The target is the transcription modulator YdgT from Enterobacteriaceae.

Target sequence: MTVLDYLLKFRKISSLESLEKLFDHLNYSLTDTQEIVNMHRAADHRRAELVSGGKLFDVGQVPKSVWRFVQ

Starting antibody Fv, with heavy (HC) and light (LC) chains each numbered sequentially: VH: QVQLVQSGAEVKKPGASVKVSCKASGYTSTKYAMHWVRQAPGQGLEWMGTILFLLGVTNYAQKFQGRVSMTRDTSTSTVYMELSSLRYEDTAVYYCARDKGGRSLFAPWYGVTVFHYWGQGTLVTVSS VL: QSVLTQPASVSGSPGQSITISCTGTSSEVSDDDFVSWYQQHPGKAPKLMIYEVSERASGVSSRFSGSKSGNTASLTISGLQAEDEADYYCFSNLSPDRLVFGGGTKLTVL

Every structure and outcome here is a computed prediction, and none comes from a measurement.

Step 1 makes the substitution LC F34Y in CDR-L1, and predicted binding is essentially unchanged. Both rings rest against target K64, S65 and R68, so the added hydroxyl seems to contribute little. The starting design remains the template, the best design so far and the one on which the next step builds.

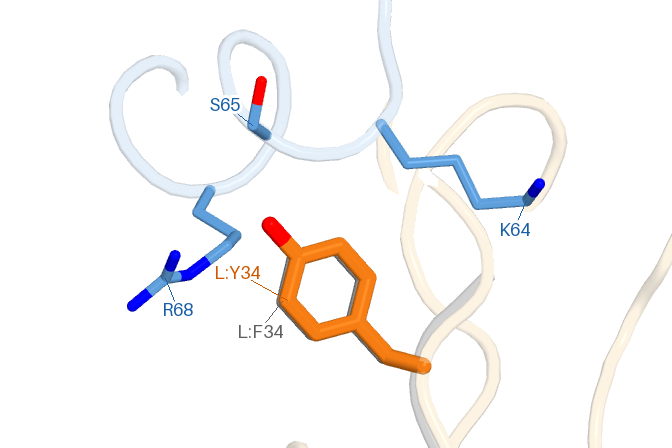
LC F34Y, with the old side chain in gray, the new one in orange and target K64, S65 and R68 in blue. Each close-up shows one of several predicted models, with close polar atoms joined by dashes; the text counts only contacts that most of the models share.

Step 2 tries HC F106Q in CDR-H3, which is predicted to bind far more weakly. The phenylalanine lies against target H40, R41 and D44, while its backbone hydrogen bonds to D44. With glutamine, the antibody cannot be placed reliably on the target, so there are no new contacts to read. A flexible, polar amide is probably a poor replacement for a broad ring.

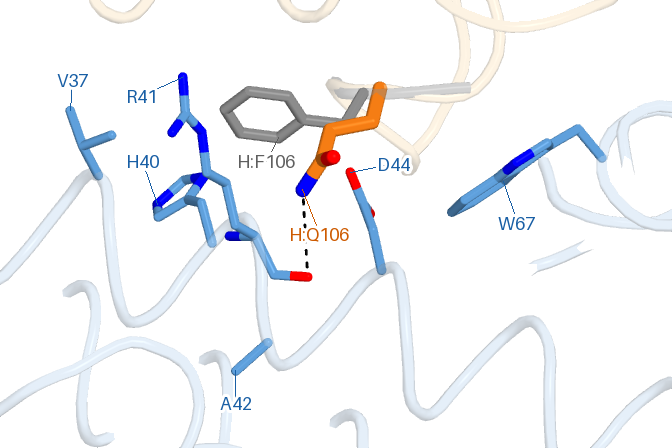
HC F106Q among target V37, H40, R41, D44 and W67.

In step 3, HC S104A in CDR-H3 comes out ahead in the prediction. Serine makes a hydrogen bond to target D44, which alanine trades for close contact with D44 and V70. A hydroxyl has to shed water to enter an interface, and its hydrogen bond may not repay that cost here. HC A104 joins the template.

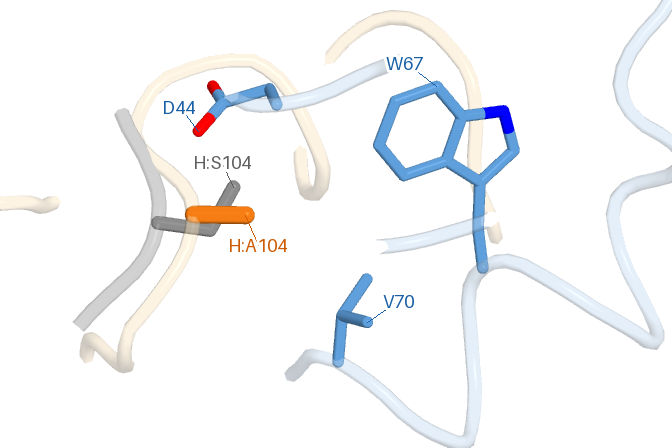
HC S104A beside target D44, W67 and V70.

Step 4 moves to CDR-H2 with HC L55Y, and the design underperforms in silico. Tyrosine meets the same helical patch as leucine, target I36, V37 and H40. Elsewhere, HC F106 picks up target V37, but HC A104 parts from target D44 and V70. The larger ring may shift how the neighboring CDR-H3 sits.

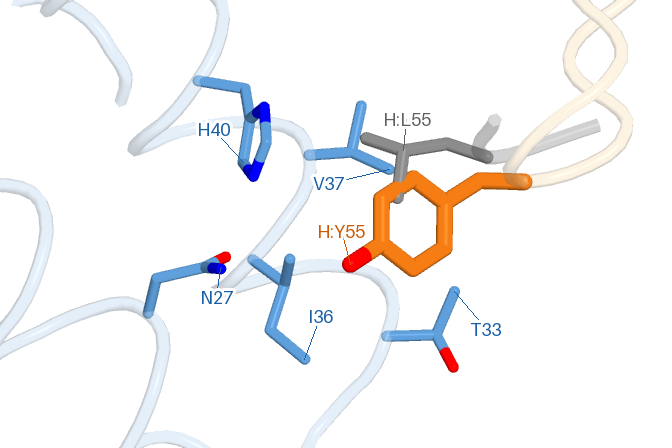
HC L55Y near target I36, V37 and H40.

Step 5 applies LC F34Y to the current template, and the prediction comes out about level. The ring keeps its contacts with target K64, S65 and R68, and this time the tyrosine also hydrogen bonds to R68. That extra bond brings no clear benefit, and the template keeps its phenylalanine.

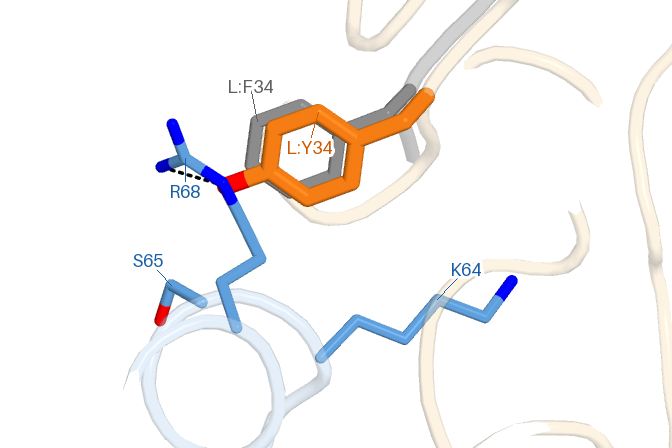
LC F34Y alongside target K64, S65 and R68.

Step 6 combines HC L54I in CDR-H2 with HC A107V and HC Y110W in CDR-H3, giving a much poorer predicted binder. HC I54 loses the leucine's faint contact with target H40. HC V107 presses on target W67 and V70, where alanine only grazes W67. HC W110 stays against W67 but gives up the tyrosine's packing and hydrogen bond with target R41. Either crowding or the missing bond could matter, but this step cannot separate the three substitutions.

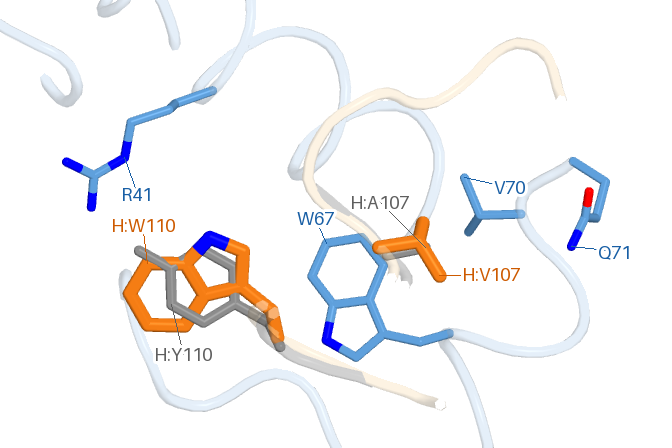
HC Y110W and HC A107V with target R41, W67, V70 and Q71.

Step 7, LC F34T, is predicted to weaken binding. Phenylalanine spans target K64, S65 and R68, whereas threonine reaches only K64. Other contacts slip too, including HC V112 with target R68 and LC D32 with target P63. Since tyrosine is tolerated, the likely problem is that threonine is too short to cover this surface.

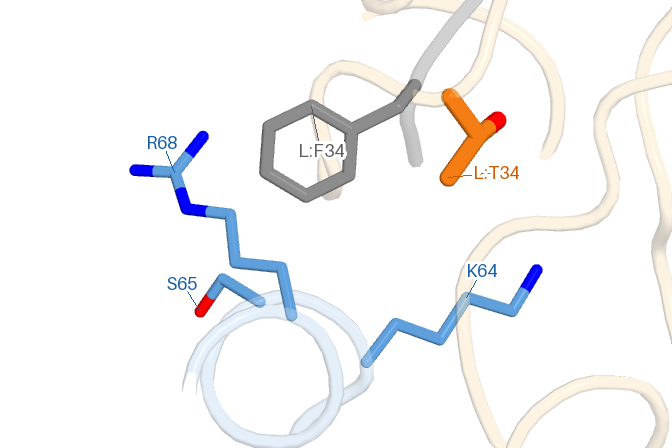
LC F34T facing target K64, S65 and R68.

With HC P108Y in CDR-H3, step 8 comes out behind in the prediction. Neither residue makes a lasting contact with the target, so the effect looks indirect. HC V112 gains target W67, while HC L55 loses its packing with target I36 and HC Y110 with target R41. Proline restricts the backbone and may help hold the loop in a useful shape.

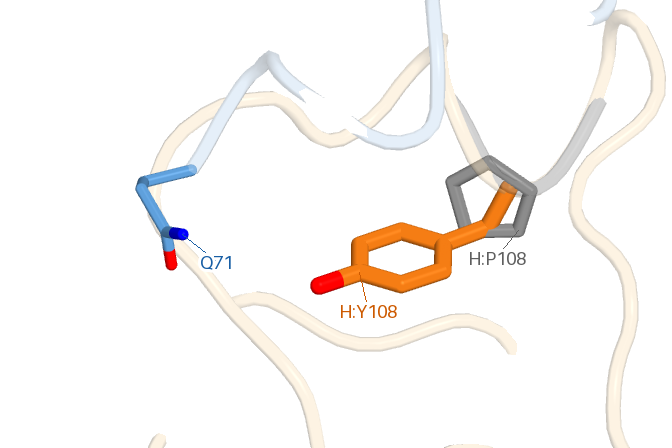
HC P108Y shown with target Q71.

Step 9 brings together HC L54I, HC V112P in CDR-H3 and LC D32Y in CDR-L1, and it underperforms by a wide margin in silico. HC I54 again has no stable partner, and HC P112 keeps target R68 but lets go of K64. LC Y32 leans on target K64 and S65 without the aspartate's hydrogen bonds to their backbones and to the S65 side chain. A new salt bridge from HC R103 to target E20 does not compensate. The missing hydrogen bonds are one plausible cause, though no substitution is tested alone.

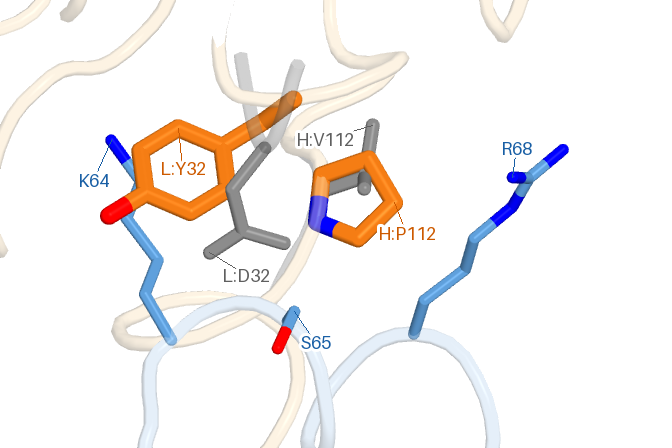
LC D32Y and HC V112P near target K64, S65 and R68, with the old binder superimposed on the new pose.

In step 10, HC A107I is predicted to weaken binding sharply. Alanine just brushes target W67, while isoleucine sits against both W67 and V70. Yet packing is lost between HC V57 and target V37, HC F106 and target D44, and HC Y110 and target R41. The branched side chain may act as a wedge, improving its own contacts while lifting its neighbors away. That would also fit the valine result in step 6.

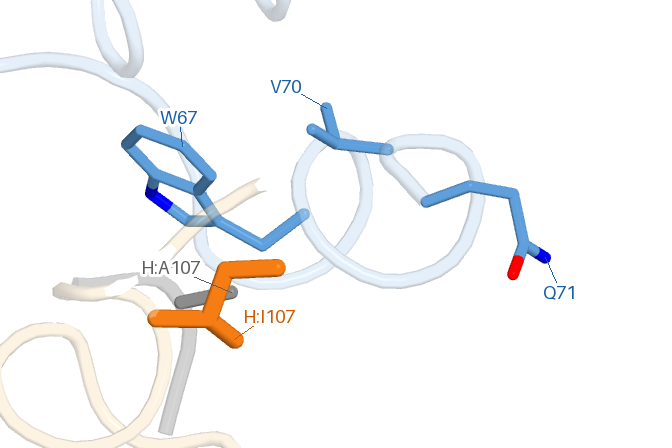
HC A107I next to target W67, V70 and Q71.

Step 11 introduces HC F106M, and the result is a far poorer predicted binder. Methionine preserves the backbone hydrogen bond to target D44, but its side chain touches only R41, where phenylalanine also covers H40 and D44. LC D32 loses its packing with target P63 and K64 as well. Taken with the glutamine result, this suggests that the site needs the shape of a flat ring, and that being hydrophobic is not enough.

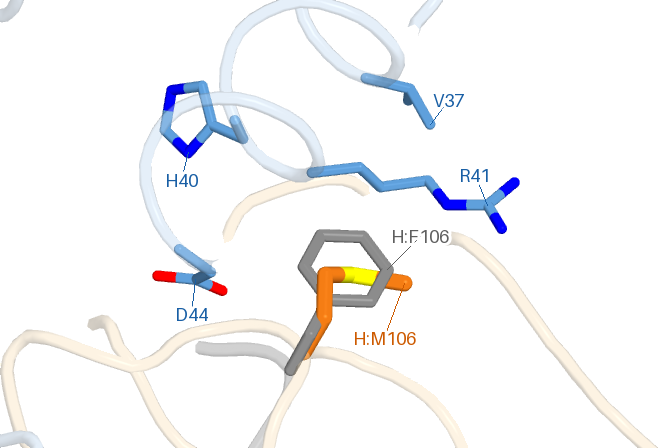
HC F106M amid target V37, H40, R41 and D44.

Step 12 makes HC A104Y, which is predicted to bind more weakly. Tyrosine retains the alanine's contacts with target D44 and V70 and adds R47, while HC Y110 stops packing against target R41. These contacts do not clearly explain the decline, although a large ring may be awkward to fit into this stretch of the loop.

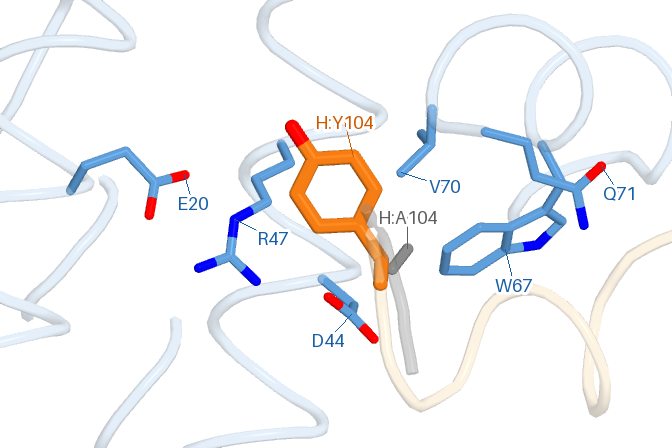
HC A104Y with target residues including D44, R47 and V70.

Step 13 joins LC D32E and LC F34Y with LC L94P in CDR-L3, and the combination comes out behind in the prediction. LC E32 forms a salt bridge with target K64 in place of the aspartate's hydrogen bonds to K64 and S65. LC Y34 bonds to the K64 backbone but leaves target S65 and R68, and LC P94, like leucine, only skims K64. Because LC F34Y alone is neutral, suspicion falls on the other substitutions or their interplay. Glutamate may be too long to reproduce the aspartate's geometry.

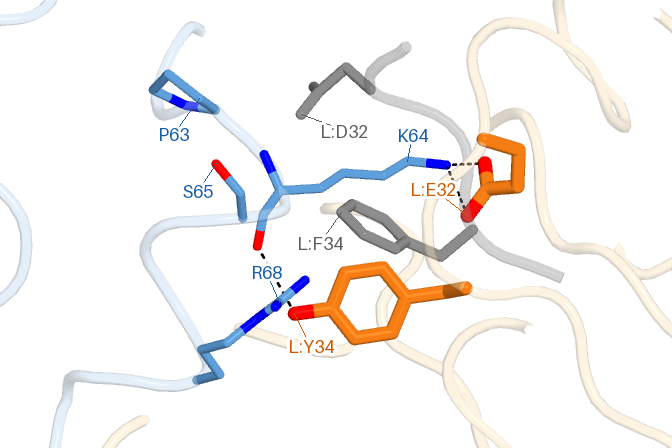
LC F34Y and LC D32E beside target P63, K64, S65 and R68.

Step 14 changes CDR-H3 with HC L105D, HC G111Q and HC V112H, and the design falls far behind in the prediction. In the template, the HC L105 backbone bonds to target D44, HC G111 lightly touches target K64 and W67, and HC V112 rests on target K64 and R68. The variant yields no trustworthy bound arrangement. An aspartate near target D44 could be repelled, and replacing glycine could strain the loop, but both ideas remain conjecture.

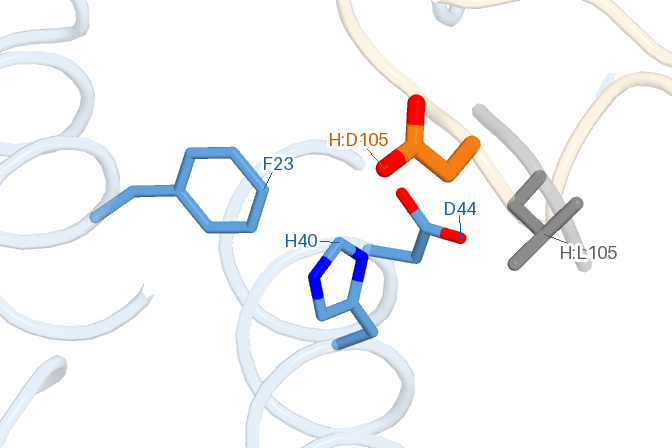
HC L105D near target F23, H40 and D44.

In step 15, HC K31N in CDR-H1 is predicted to strengthen binding. The lysine sits close to target R47, another positive charge, whereas the neutral asparagine has no persistent target contact. Meanwhile HC R103 gains salt bridges with target E20 and D24 and settles against F23. Relief of repulsion and these new pairings probably outweigh the packing lost at HC L55, HC A104 and HC Y110. The template now carries HC N31 along with HC A104.

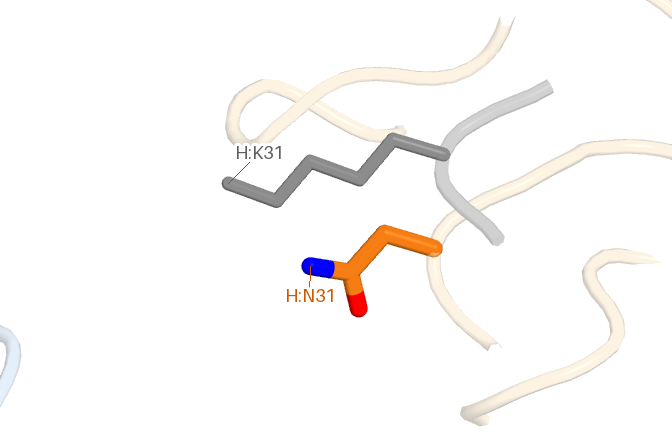
HC K31N, with no target residue near enough to be drawn.

Step 16 reverses a charge in CDR-L2 with LC E55K, and it underperforms the template in silico. Neither side chain holds on to the target, but nearby LC E52 loses its salt bridge with target R68. The added positive charge plausibly makes this loop less welcoming to the arginine.

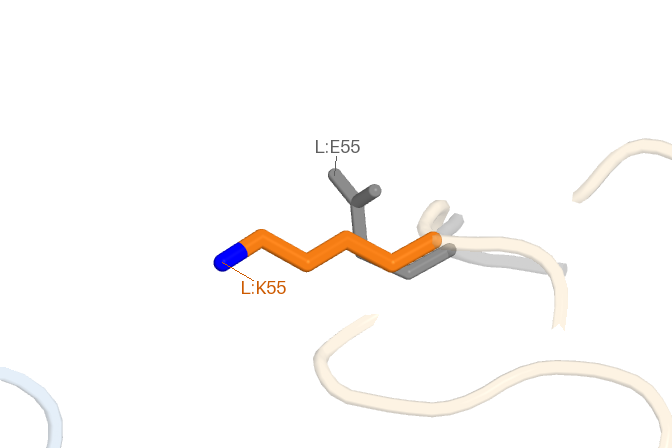
LC E55K, with no target residue within drawing distance.

Step 17 combines HC L52I in CDR-H2 with LC E28D and LC F34R in CDR-L1, and the design is predicted to bind more tightly. HC position 52 and LC position 28 have no sustained target contact before or after. LC R34 loses the phenylalanine's contact with target S65 but still lies against R68, despite their like charges. Arginines can stack through their flat ends, which may make this tolerable. HC A107 also gains a backbone hydrogen bond to target D44. The contacts do not reveal which substitution helps, and all three enter the template together.

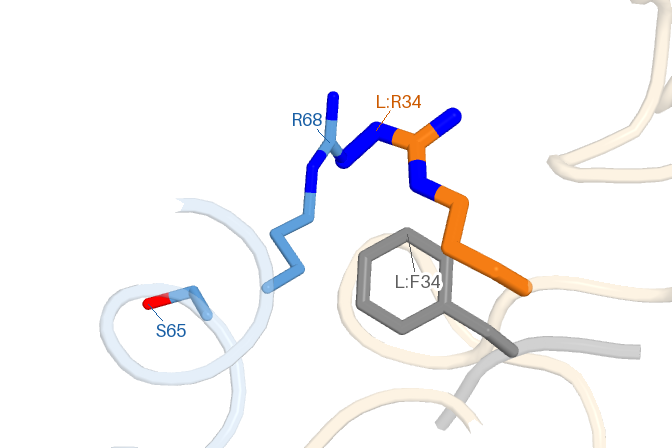
LC F34R alongside target S65 and R68.

That template is the best design overall and a far better predicted binder than the start, with a confidently modelled interface. It carries HC K31N, HC L52I, HC S104A, LC E28D and LC F34R.

Final sequence: VH: QVQLVQSGAEVKKPGASVKVSCKASGYTSTNYAMHWVRQAPGQGLEWMGTIIFLLGVTNYAQKFQGRVSMTRDTSTSTVYMELSSLRYEDTAVYYCARDKGGRALFAPWYGVTVFHYWGQGTLVTVSS VL: QSVLTQPASVSGSPGQSITISCTGTSSDVSDDDRVSWYQQHPGKAPKLMIYEVSERASGVSSRFSGSKSGNTASLTISGLQAEDEADYYCFSNLSPDRLVFGGGTKLTVL

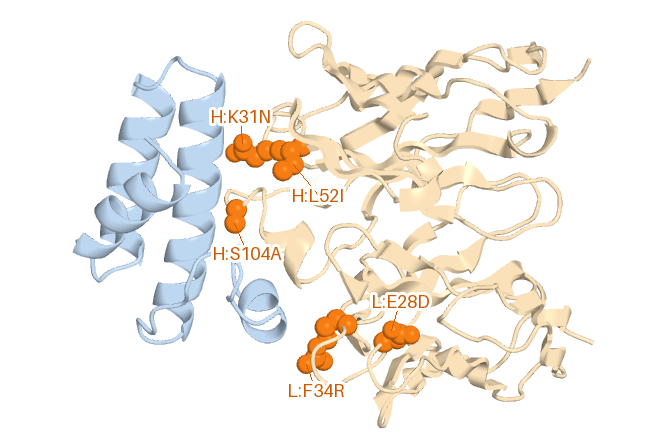
The whole final complex, with the target in pale blue, the binder in pale orange and side chains that differ from the start as orange spheres.

Against YdgT, the predictions favor an interface built around CDR-H3, with the backbones of HC L105, HC F106 and HC A107 hydrogen bonding to target D44. HC position 106 does best with phenylalanine against target H40 and R41, while HC positions 104 and 107 favor a small, nonpolar alanine near target V70. Around this core, HC R103 offers a positive charge to target E20 and D24, HC Y110 lays a ring on target W67, and the aliphatic HC L55 and HC V57 cover target V37. Proline is preferred to tyrosine at HC position 108, perhaps for the shape it gives the loop.

On the light chain, the favored designs meet target K64 and S65 with the short, acidic LC D32 and LC D33, supported by a backbone hydrogen bond from LC N93. LC position 34 appears to need enough reach to lie against target R68. Phenylalanine and tyrosine serve about equally, and arginine fits the best design, although it is never tested alone.

The predictions argue against lysine at HC position 31 or LC position 55, bulky side chains at HC positions 104 and 107, tyrosine at HC position 55, and removal of the ring at HC position 106. Several larger residues touch more of the target and still lower predicted binding, so a new contact is best judged together with what it costs the rest of the interface.